The starting design was a 64-residue minibinder that laid its second helix across a bacterial SnoaL-like domain-containing protein, with the first and third helices closing in near the target's C-terminal end. All structures and outcomes here were computed, and none was confirmed by experiment.

Target: MIDTMALWHDIAKSRQPERLNDILADDAVMVSPVVFTPQKGKAITQKYLAAAMHVFFNPKFKYVREFSGDHSAVLEFETEVDGKYINGVDMISWNEEGLITEFRVMLRPLQAVNTIHEMMGAKLQAL

Starting design: QPVDWSNANQEGLVAEIQRRLIRKRGLPADFFDTIDGFFVKLYLQRAVETKDPREKALVERVLQ

Predicted structure:
Amino acid sequence: MIDTMALWHDIAKSRQPERLNDILADDAVMVSPVVFTPQKGKAITQKYLAAAMHVFFNPKFKYVREFSGDHSAVLEFETEVDGKYINGVDMISWNEEGLITEFRVMLRPLQAVNTIHEMMGAKLQAL
Amino acid sequence: QPVDWSNANQEGLVAEIQRRLIRKRGLPADFFDTIDGFFVKLYLQRAVETKDPREKALVERVLQ
């Protein structure tokens, strides 16, 4: 029996985003805090989460609260990016096989959302 | 050549902009498979879906 959240925490702690392919459903959906359109599919979801881990899972990162149901969890986190405080929630759902079907991220405060948006723009501008 | 922001095929428009960026900036063919490239792709997705002209303007400046 897959313990989805135990695997998620282990993958995140070890910074091994390739292992996400073991816990993502083929029809997984990623819902971004800054892009309106959901990202549908296992491959795009894995890439999004790998990028998010690169940015958010720095030495300041910590999970601060967790609420769990039978096939879902809400994991509240805090971190710092470019000297800006970020508080967010990972809202995660999985199927009967324990494979993640939806990963939704929300951020607060307004500055946190703007910092991530500005980082995306800075990557484009640097080209 | 200006970007046609009225193109209803948003996925096709993002792909076209990606190809133009690779050509214009001499990026590796696999640039959009990297983490930095993925963040740029997310910005492009936002630029095509928003009515706010600022993101579109940045894209066009970089394509110049």

Along that second helix, the binder's Phe38 rested against the target's Tyr48 and Ala51, its Phe39 reached Val55 and Met119, and its Tyr43 lay along His117, Met120, Gly121 and Leu124. Around this largely nonpolar center, the binder's Asp33 and Asp36 formed salt bridges with the target's Lys47 and Lys123.

The first step changed the binder's Asp36 to Glu and Phe39 to Leu, both in the second helix, and predicted affinity increased. Glutamate kept the salt bridge to the target's Lys123, while leucine stayed against Val55 and Lys123 but left Ala51 and Met119. Both new residues favor helices, which may have helped, though neither can be credited alone. This became the working design.

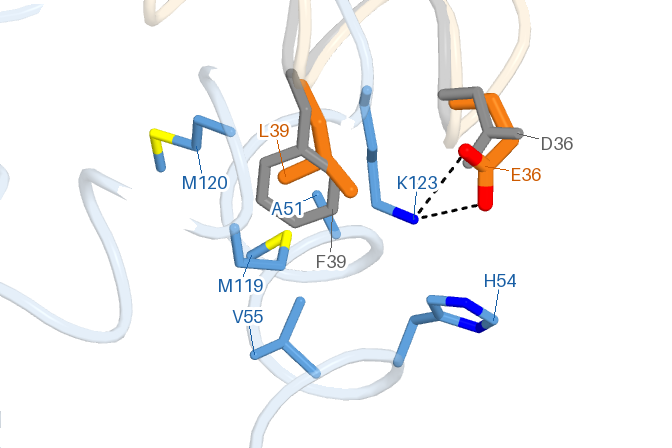
Phe39 to Leu and Asp36 to Glu near the target's Val55 and Lys123, with old side chains gray, new ones orange and target residues blue. Throughout, dashed lines are the polar contacts of just the one model drawn; the text follows the consensus of the predictions, so the two can differ.

Next, the binder's Ile35 went to Pro, and the design was predicted to bind better. Isoleucine had touched the target's Ala50, Ala51 and His54, whereas proline touched only His54. The contacts do not explain the gain, but proline suits the first turn of a helix and may have steadied the start of this one. It was carried forward.

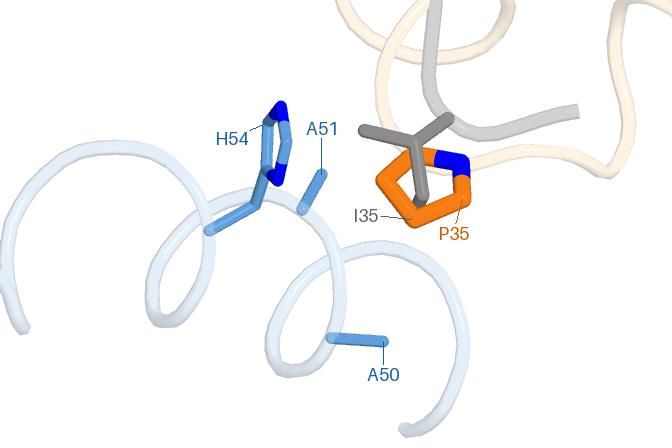
Ile35 to Pro beside the target's Ala50, Ala51 and His54.

With the binder's Leu39 changed to Asp and Leu44 to Ala, computed binding went down sharply, and the binder could no longer be placed reliably. In the working design, Leu39 had settled among the target's Ala51, Val55, Met119, Met120 and Lys123, and Leu44 touched Leu124. Burying a charge in such greasy surroundings is costly and probably hurt, although the smaller alanine may have contributed. Both leucines stayed.

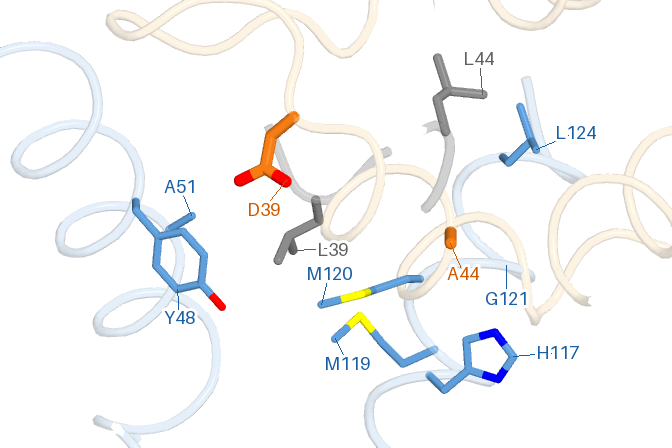
Leu39 to Asp and Leu44 to Ala, laid onto the earlier design's pose near the target's Ala51, Met119, Met120 and Leu124.

Changing the binder's Leu27 to Phe and Leu39 to Val decreased predicted affinity. The loop residue 27 met the target's Leu127 either way, but the shorter valine no longer reached Ala51 or Val55. Incomplete filling of that patch is a plausible cause, and the pair was dropped.

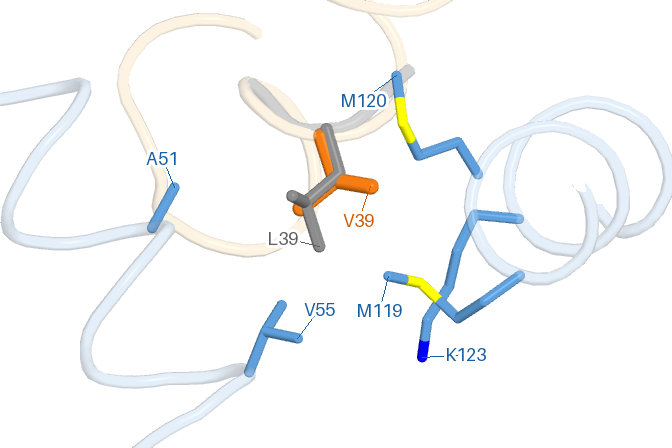
Leu39 to Val among the target's Ala51, Val55, Met119, Met120 and Lys123.

Taking the binder's Asp33 to His left computed binding about the same. This loop position still touched the target's Lys47 but lost its salt bridge, suggesting that the charge pair contributed little. The working design kept Asp33.

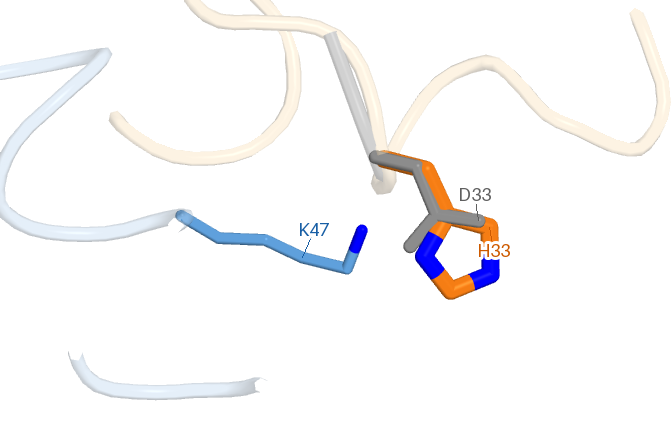
Asp33 to His next to the target's Lys47.

When the binder's Phe38 went to Met, the design was predicted to bind worse. Methionine met the same target residues, Ile44, Lys47, Tyr48 and Ala51, so the contacts give no clear reason. A flexible chain may simply have fitted less firmly than the ring, which was retained.

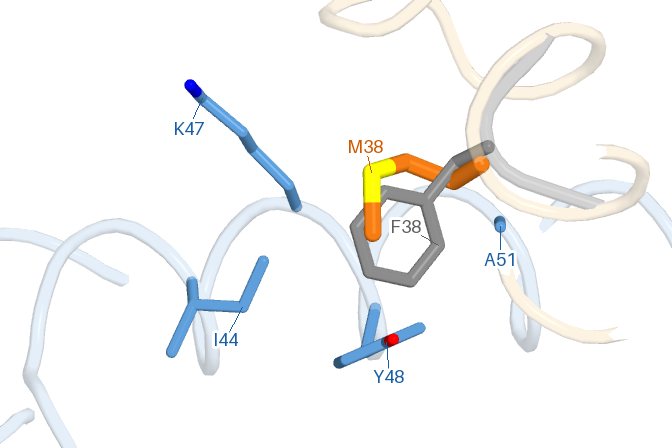
Phe38 to Met against the target's Ile44, Lys47, Tyr48 and Ala51.

In the binder's third helix, Glu55 to Arg and Val62 to Ile brought a large decrease in predicted affinity. Arginine kept a hydrogen bond to the target's His117, and isoleucine added Gln125 to its contact with Leu124. However, the binder's Leu39, Leu44 and Leu58 lost touch with the target's Lys123, Leu124 and Gly121, respectively. The larger side chains may have shifted the fit, and neither was kept.

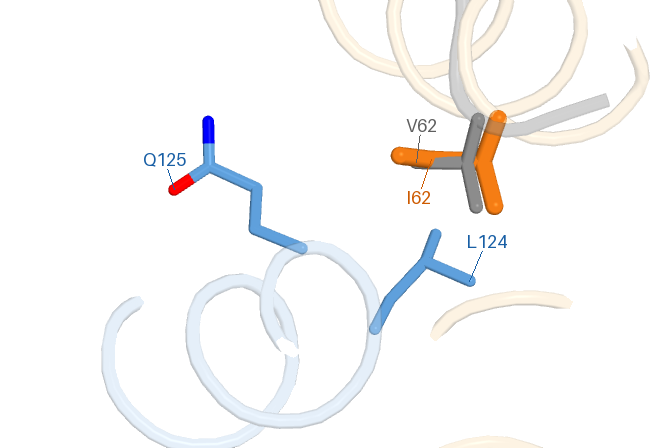
Val62 to Ile beside the target's Leu124 and Gln125.

The following step took the binder's Arg25 to Lys and Leu39 back to Phe, with little change in computed binding. Lysine, in the first helix, leaned on the target's Leu127 as arginine had, and phenylalanine covered the same residues as leucine. Position 39 seemed to accept either large nonpolar residue, and the working design stood.

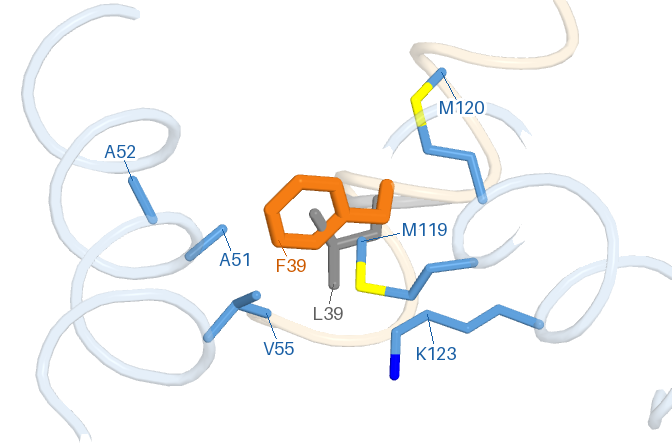
Leu39 to Phe among the target's Ala51, Val55, Met119, Met120 and Lys123.

After the binder's Leu39 went to Met and Leu42 to Phe, computed binding went down. Methionine held only the target's Val55 and Met119. Phenylalanine, about a helical turn along, kept Val35, Tyr48 and Met120 and spread to the target's Ser32 and Gln39. Its wider reach may not have offset the looser fit at binder position 39, or may have caused it. The pair was discarded.

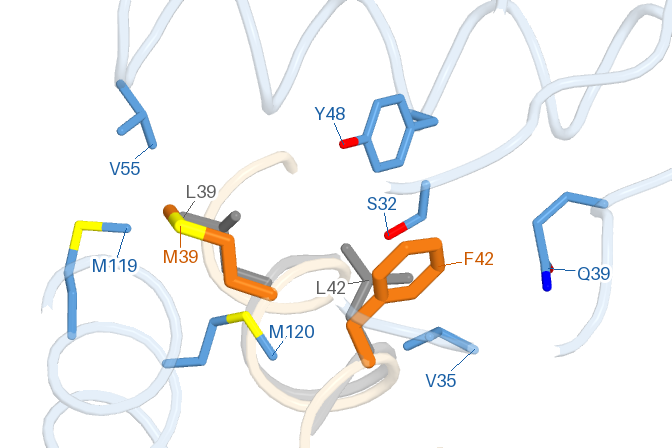
Leu39 to Met and Leu42 to Phe near the target's Val35, Tyr48, Val55, Met119 and Met120.

Predicted affinity held roughly steady when the binder's Pro2 became Arg and Leu42 became Met. Position 2 had no lasting contact with the target in either form. Methionine kept the target's Tyr48 but lost Val35 and Met120, perhaps balanced by a new hydrogen bond from the binder's Gln45 to Tyr48. Neither replacement was adopted.

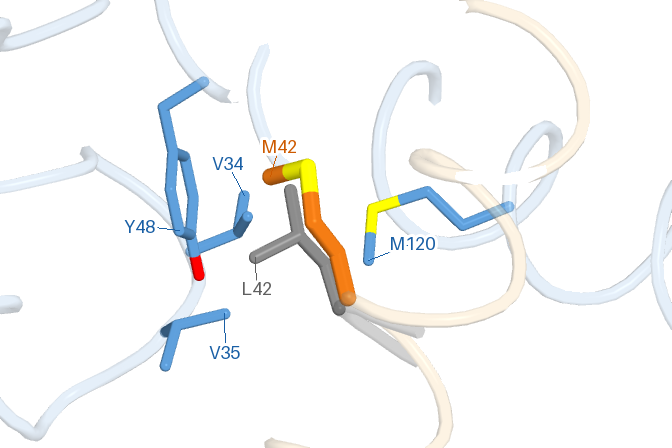
Leu42 to Met near the target's Val34, Val35, Tyr48 and Met120.

With Leu44 changed to Phe, the binder was predicted to bind far worse. The ring still touched the target's Leu124, but the binder's Leu21, Leu27 and Leu42 came away from the target's Leu124, Leu127 and Met120, respectively. The extra bulk may have disturbed how the binder's helices sat together, and Leu44 remained.

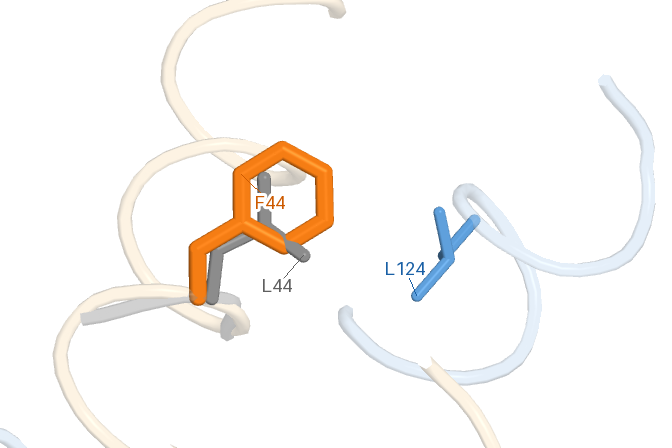
Leu44 to Phe beside the target's Leu124.

Then the binder's Phe38 went to Ile and Glu55 to Ser, and computed binding went up. Isoleucine gave up the target's Ile44 but held Lys47, Tyr48 and Ala51. Serine lost the hydrogen bond to the target's His117 and only grazed it, while the binder's Arg46 settled against that histidine. Smaller side chains may have allowed a closer fit, though their separate effects are unknown. Both entered the working design.

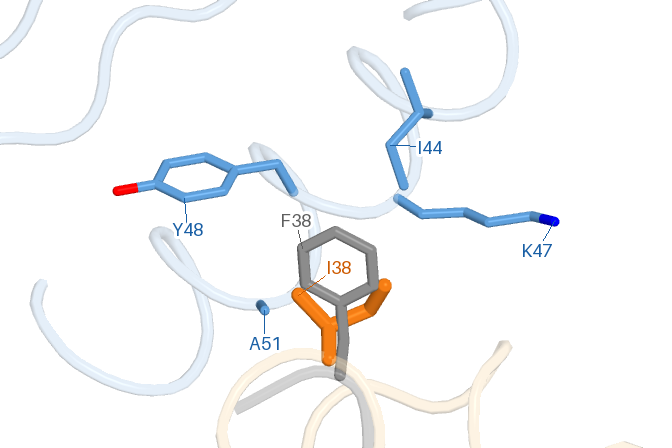
Phe38 to Ile against the target's Ile44, Lys47, Tyr48 and Ala51.

Replacing the binder's Leu21 with Lys and Tyr43 with Leu decreased predicted affinity steeply. Lysine, in the first helix, left the target's Leu124 and hydrogen-bonded to the backbone of Leu127, from which the binder's Arg25 and Leu27 withdrew. Leucine at 43 missed the target's Gly121, where the lack of a side chain leaves room for a flat ring. Either loss could have mattered, and both replacements were set aside.

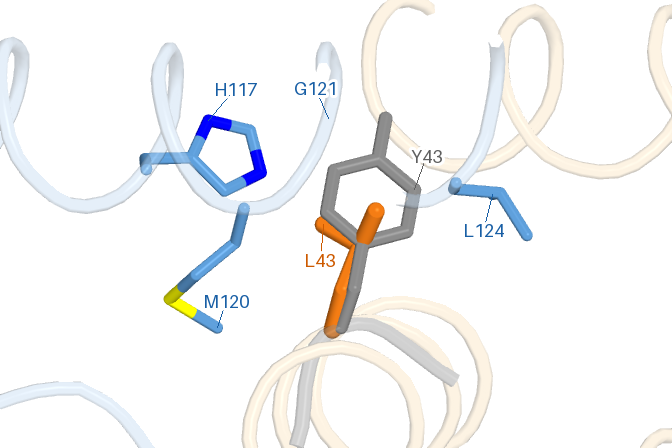
Tyr43 to Leu along the target's His117, Met120, Gly121 and Leu124.

Trimming the binder's Val40 to Ala gave a design predicted to bind worse. Alanine still touched the target's Lys123 and Leu124, presumably with less nonpolar surface, and the binder's Leu21 slipped off Leu124. Valine was retained.

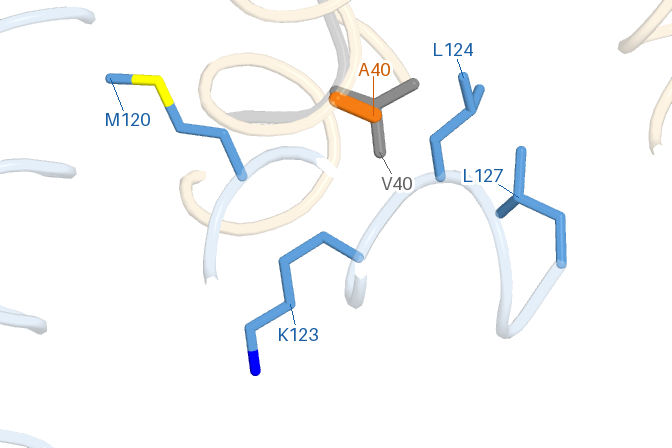
Val40 to Ala near the target's Met120, Lys123, Leu124 and Leu127.

Returning the binder's Glu36 to Asp made no real difference to computed binding. By now the glutamate only brushed the target's His54, and aspartate restored the salt bridge to Lys123. Again a charge pair seemed to count for little, and Glu36 stayed.

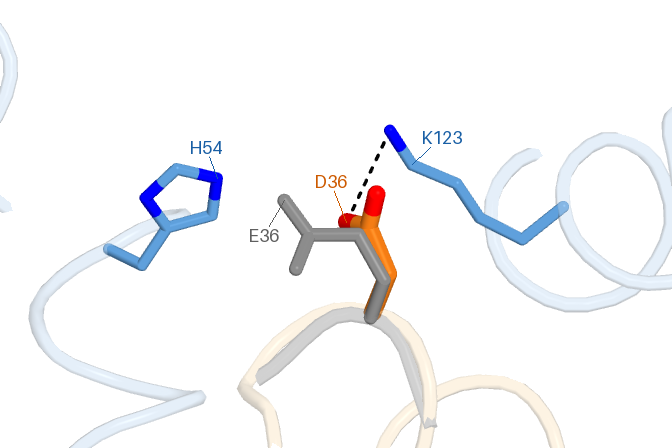
Glu36 to Asp near the target's His54 and Lys123.

Further along the binder's second helix, Arg46 to Leu and Glu49 to Gln left predicted affinity essentially unchanged. Leucine traded a hydrogen bond to the target's His117 for nonpolar contact with Val34 and Val35. Glutamine kept the bond to the backbone of the target's Phe36 but lost those to Thr37. Gains and losses may have cancelled, and the pair was not taken up.

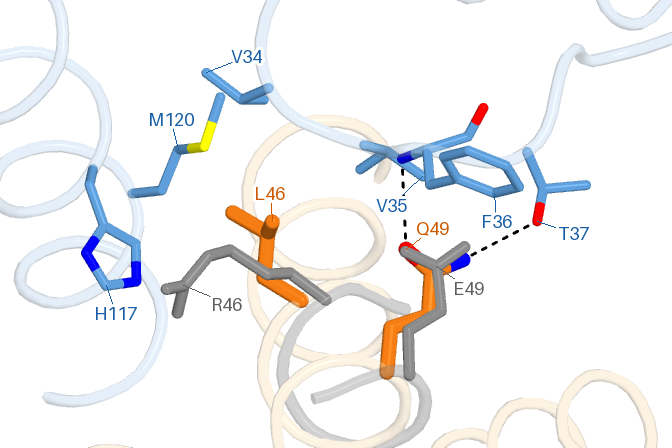
Arg46 to Leu and Glu49 to Gln near the target's Val34, Val35, Phe36, Thr37 and His117.

The binder was predicted to bind about as well with Arg61 changed to Val. This third-helix arginine had only skimmed the target's Gln125, and valine made no lasting contact, so there was apparently little to lose. Arg61 was kept.

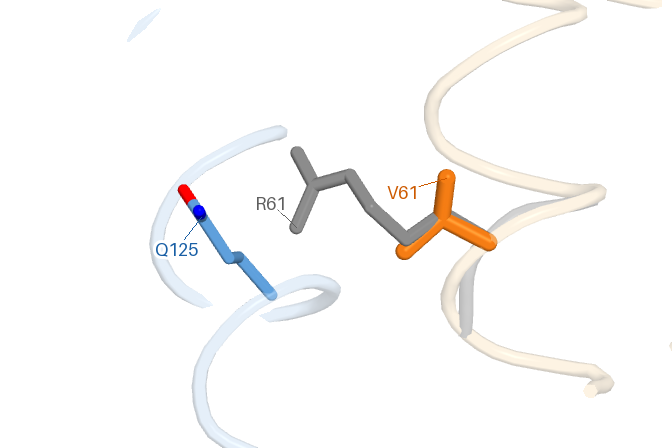
Arg61 to Val near the target's Gln125.

For the binder's Arg25 to Asn, computed binding stayed level. Asparagine still rested against the target's Leu127, suggesting that this contact needed neither length nor positive charge. The working design was unchanged.

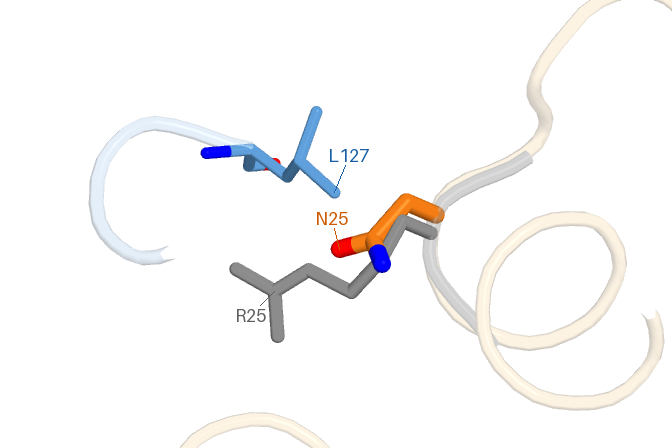
Arg25 to Asn beside the target's Leu127.

Changing the binder's Leu21 to Phe and Arg25 to Glu sent computed binding far down. Phenylalanine moved from the target's Leu124 to Leu127, and glutamate made no lasting contact. As with lysine at 21, the hold on Leu124 was lost, though the acid may also have been unwelcome near the target's C-terminus. The pair was not carried forward.

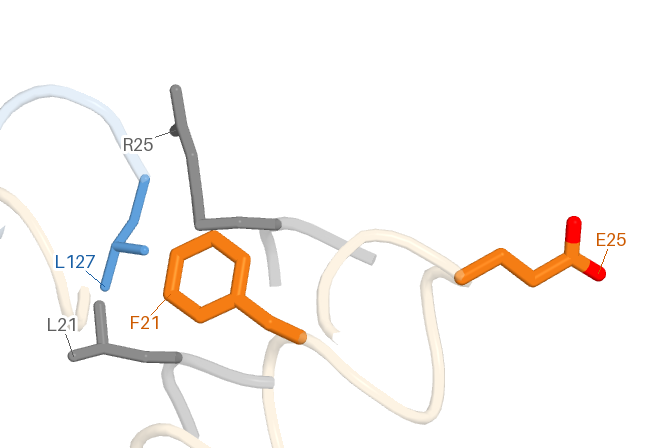
Leu21 to Phe and Arg25 to Glu near the target's Leu127, with the old binder laid onto the new pose.

The best design overall therefore carried Ile35 to Pro, Asp36 to Glu, Phe38 to Ile, Phe39 to Leu and Glu55 to Ser. It was predicted to bind far better than the start, with a confidently modelled interface.

Final design: QPVDWSNANQEGLVAEIQRRLIRKRGLPADFFDTPEGILVKLYLQRAVETKDPRSKALVERVLQ

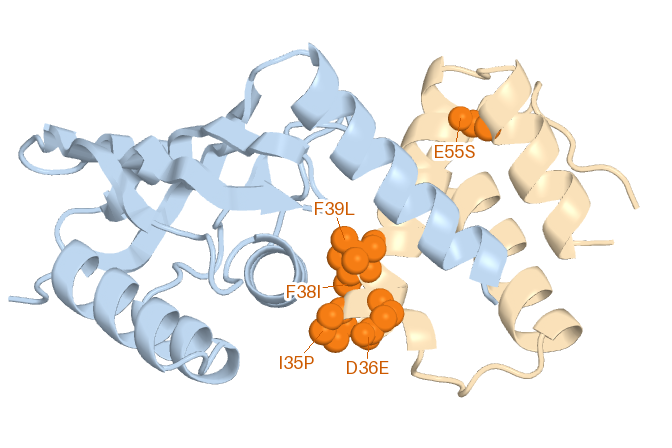
The whole final complex, with the target pale blue, the binder pale orange and side chains that differ from the start shown as orange spheres.

For this target, the predictions favor a binder helix with a closely fitted nonpolar face. It begins with proline at 35 and carries isoleucine or phenylalanine at 38 against the target's Tyr48 and Ala51, leucine or phenylalanine at 39 spanning Val55 to Met120, and leucine at 42 by Tyr48. The binder's Val40 and Tyr43 cover the target's C-terminal helix around Leu124, supported by the binder's Leu21, Leu58 and Val62. Binder positions 25, 33, 36, 46, 49 and 61 appear more forgiving, and the salt bridges appear optional.

The predictions argue against methionine at binder position 38, alanine at 40 and phenylalanine at 44. More tentatively, because these came in pairs, they also disfavor a charged, short or flexible residue at 39, larger side chains at 55 and 62, and the loss of Leu21 or Tyr43.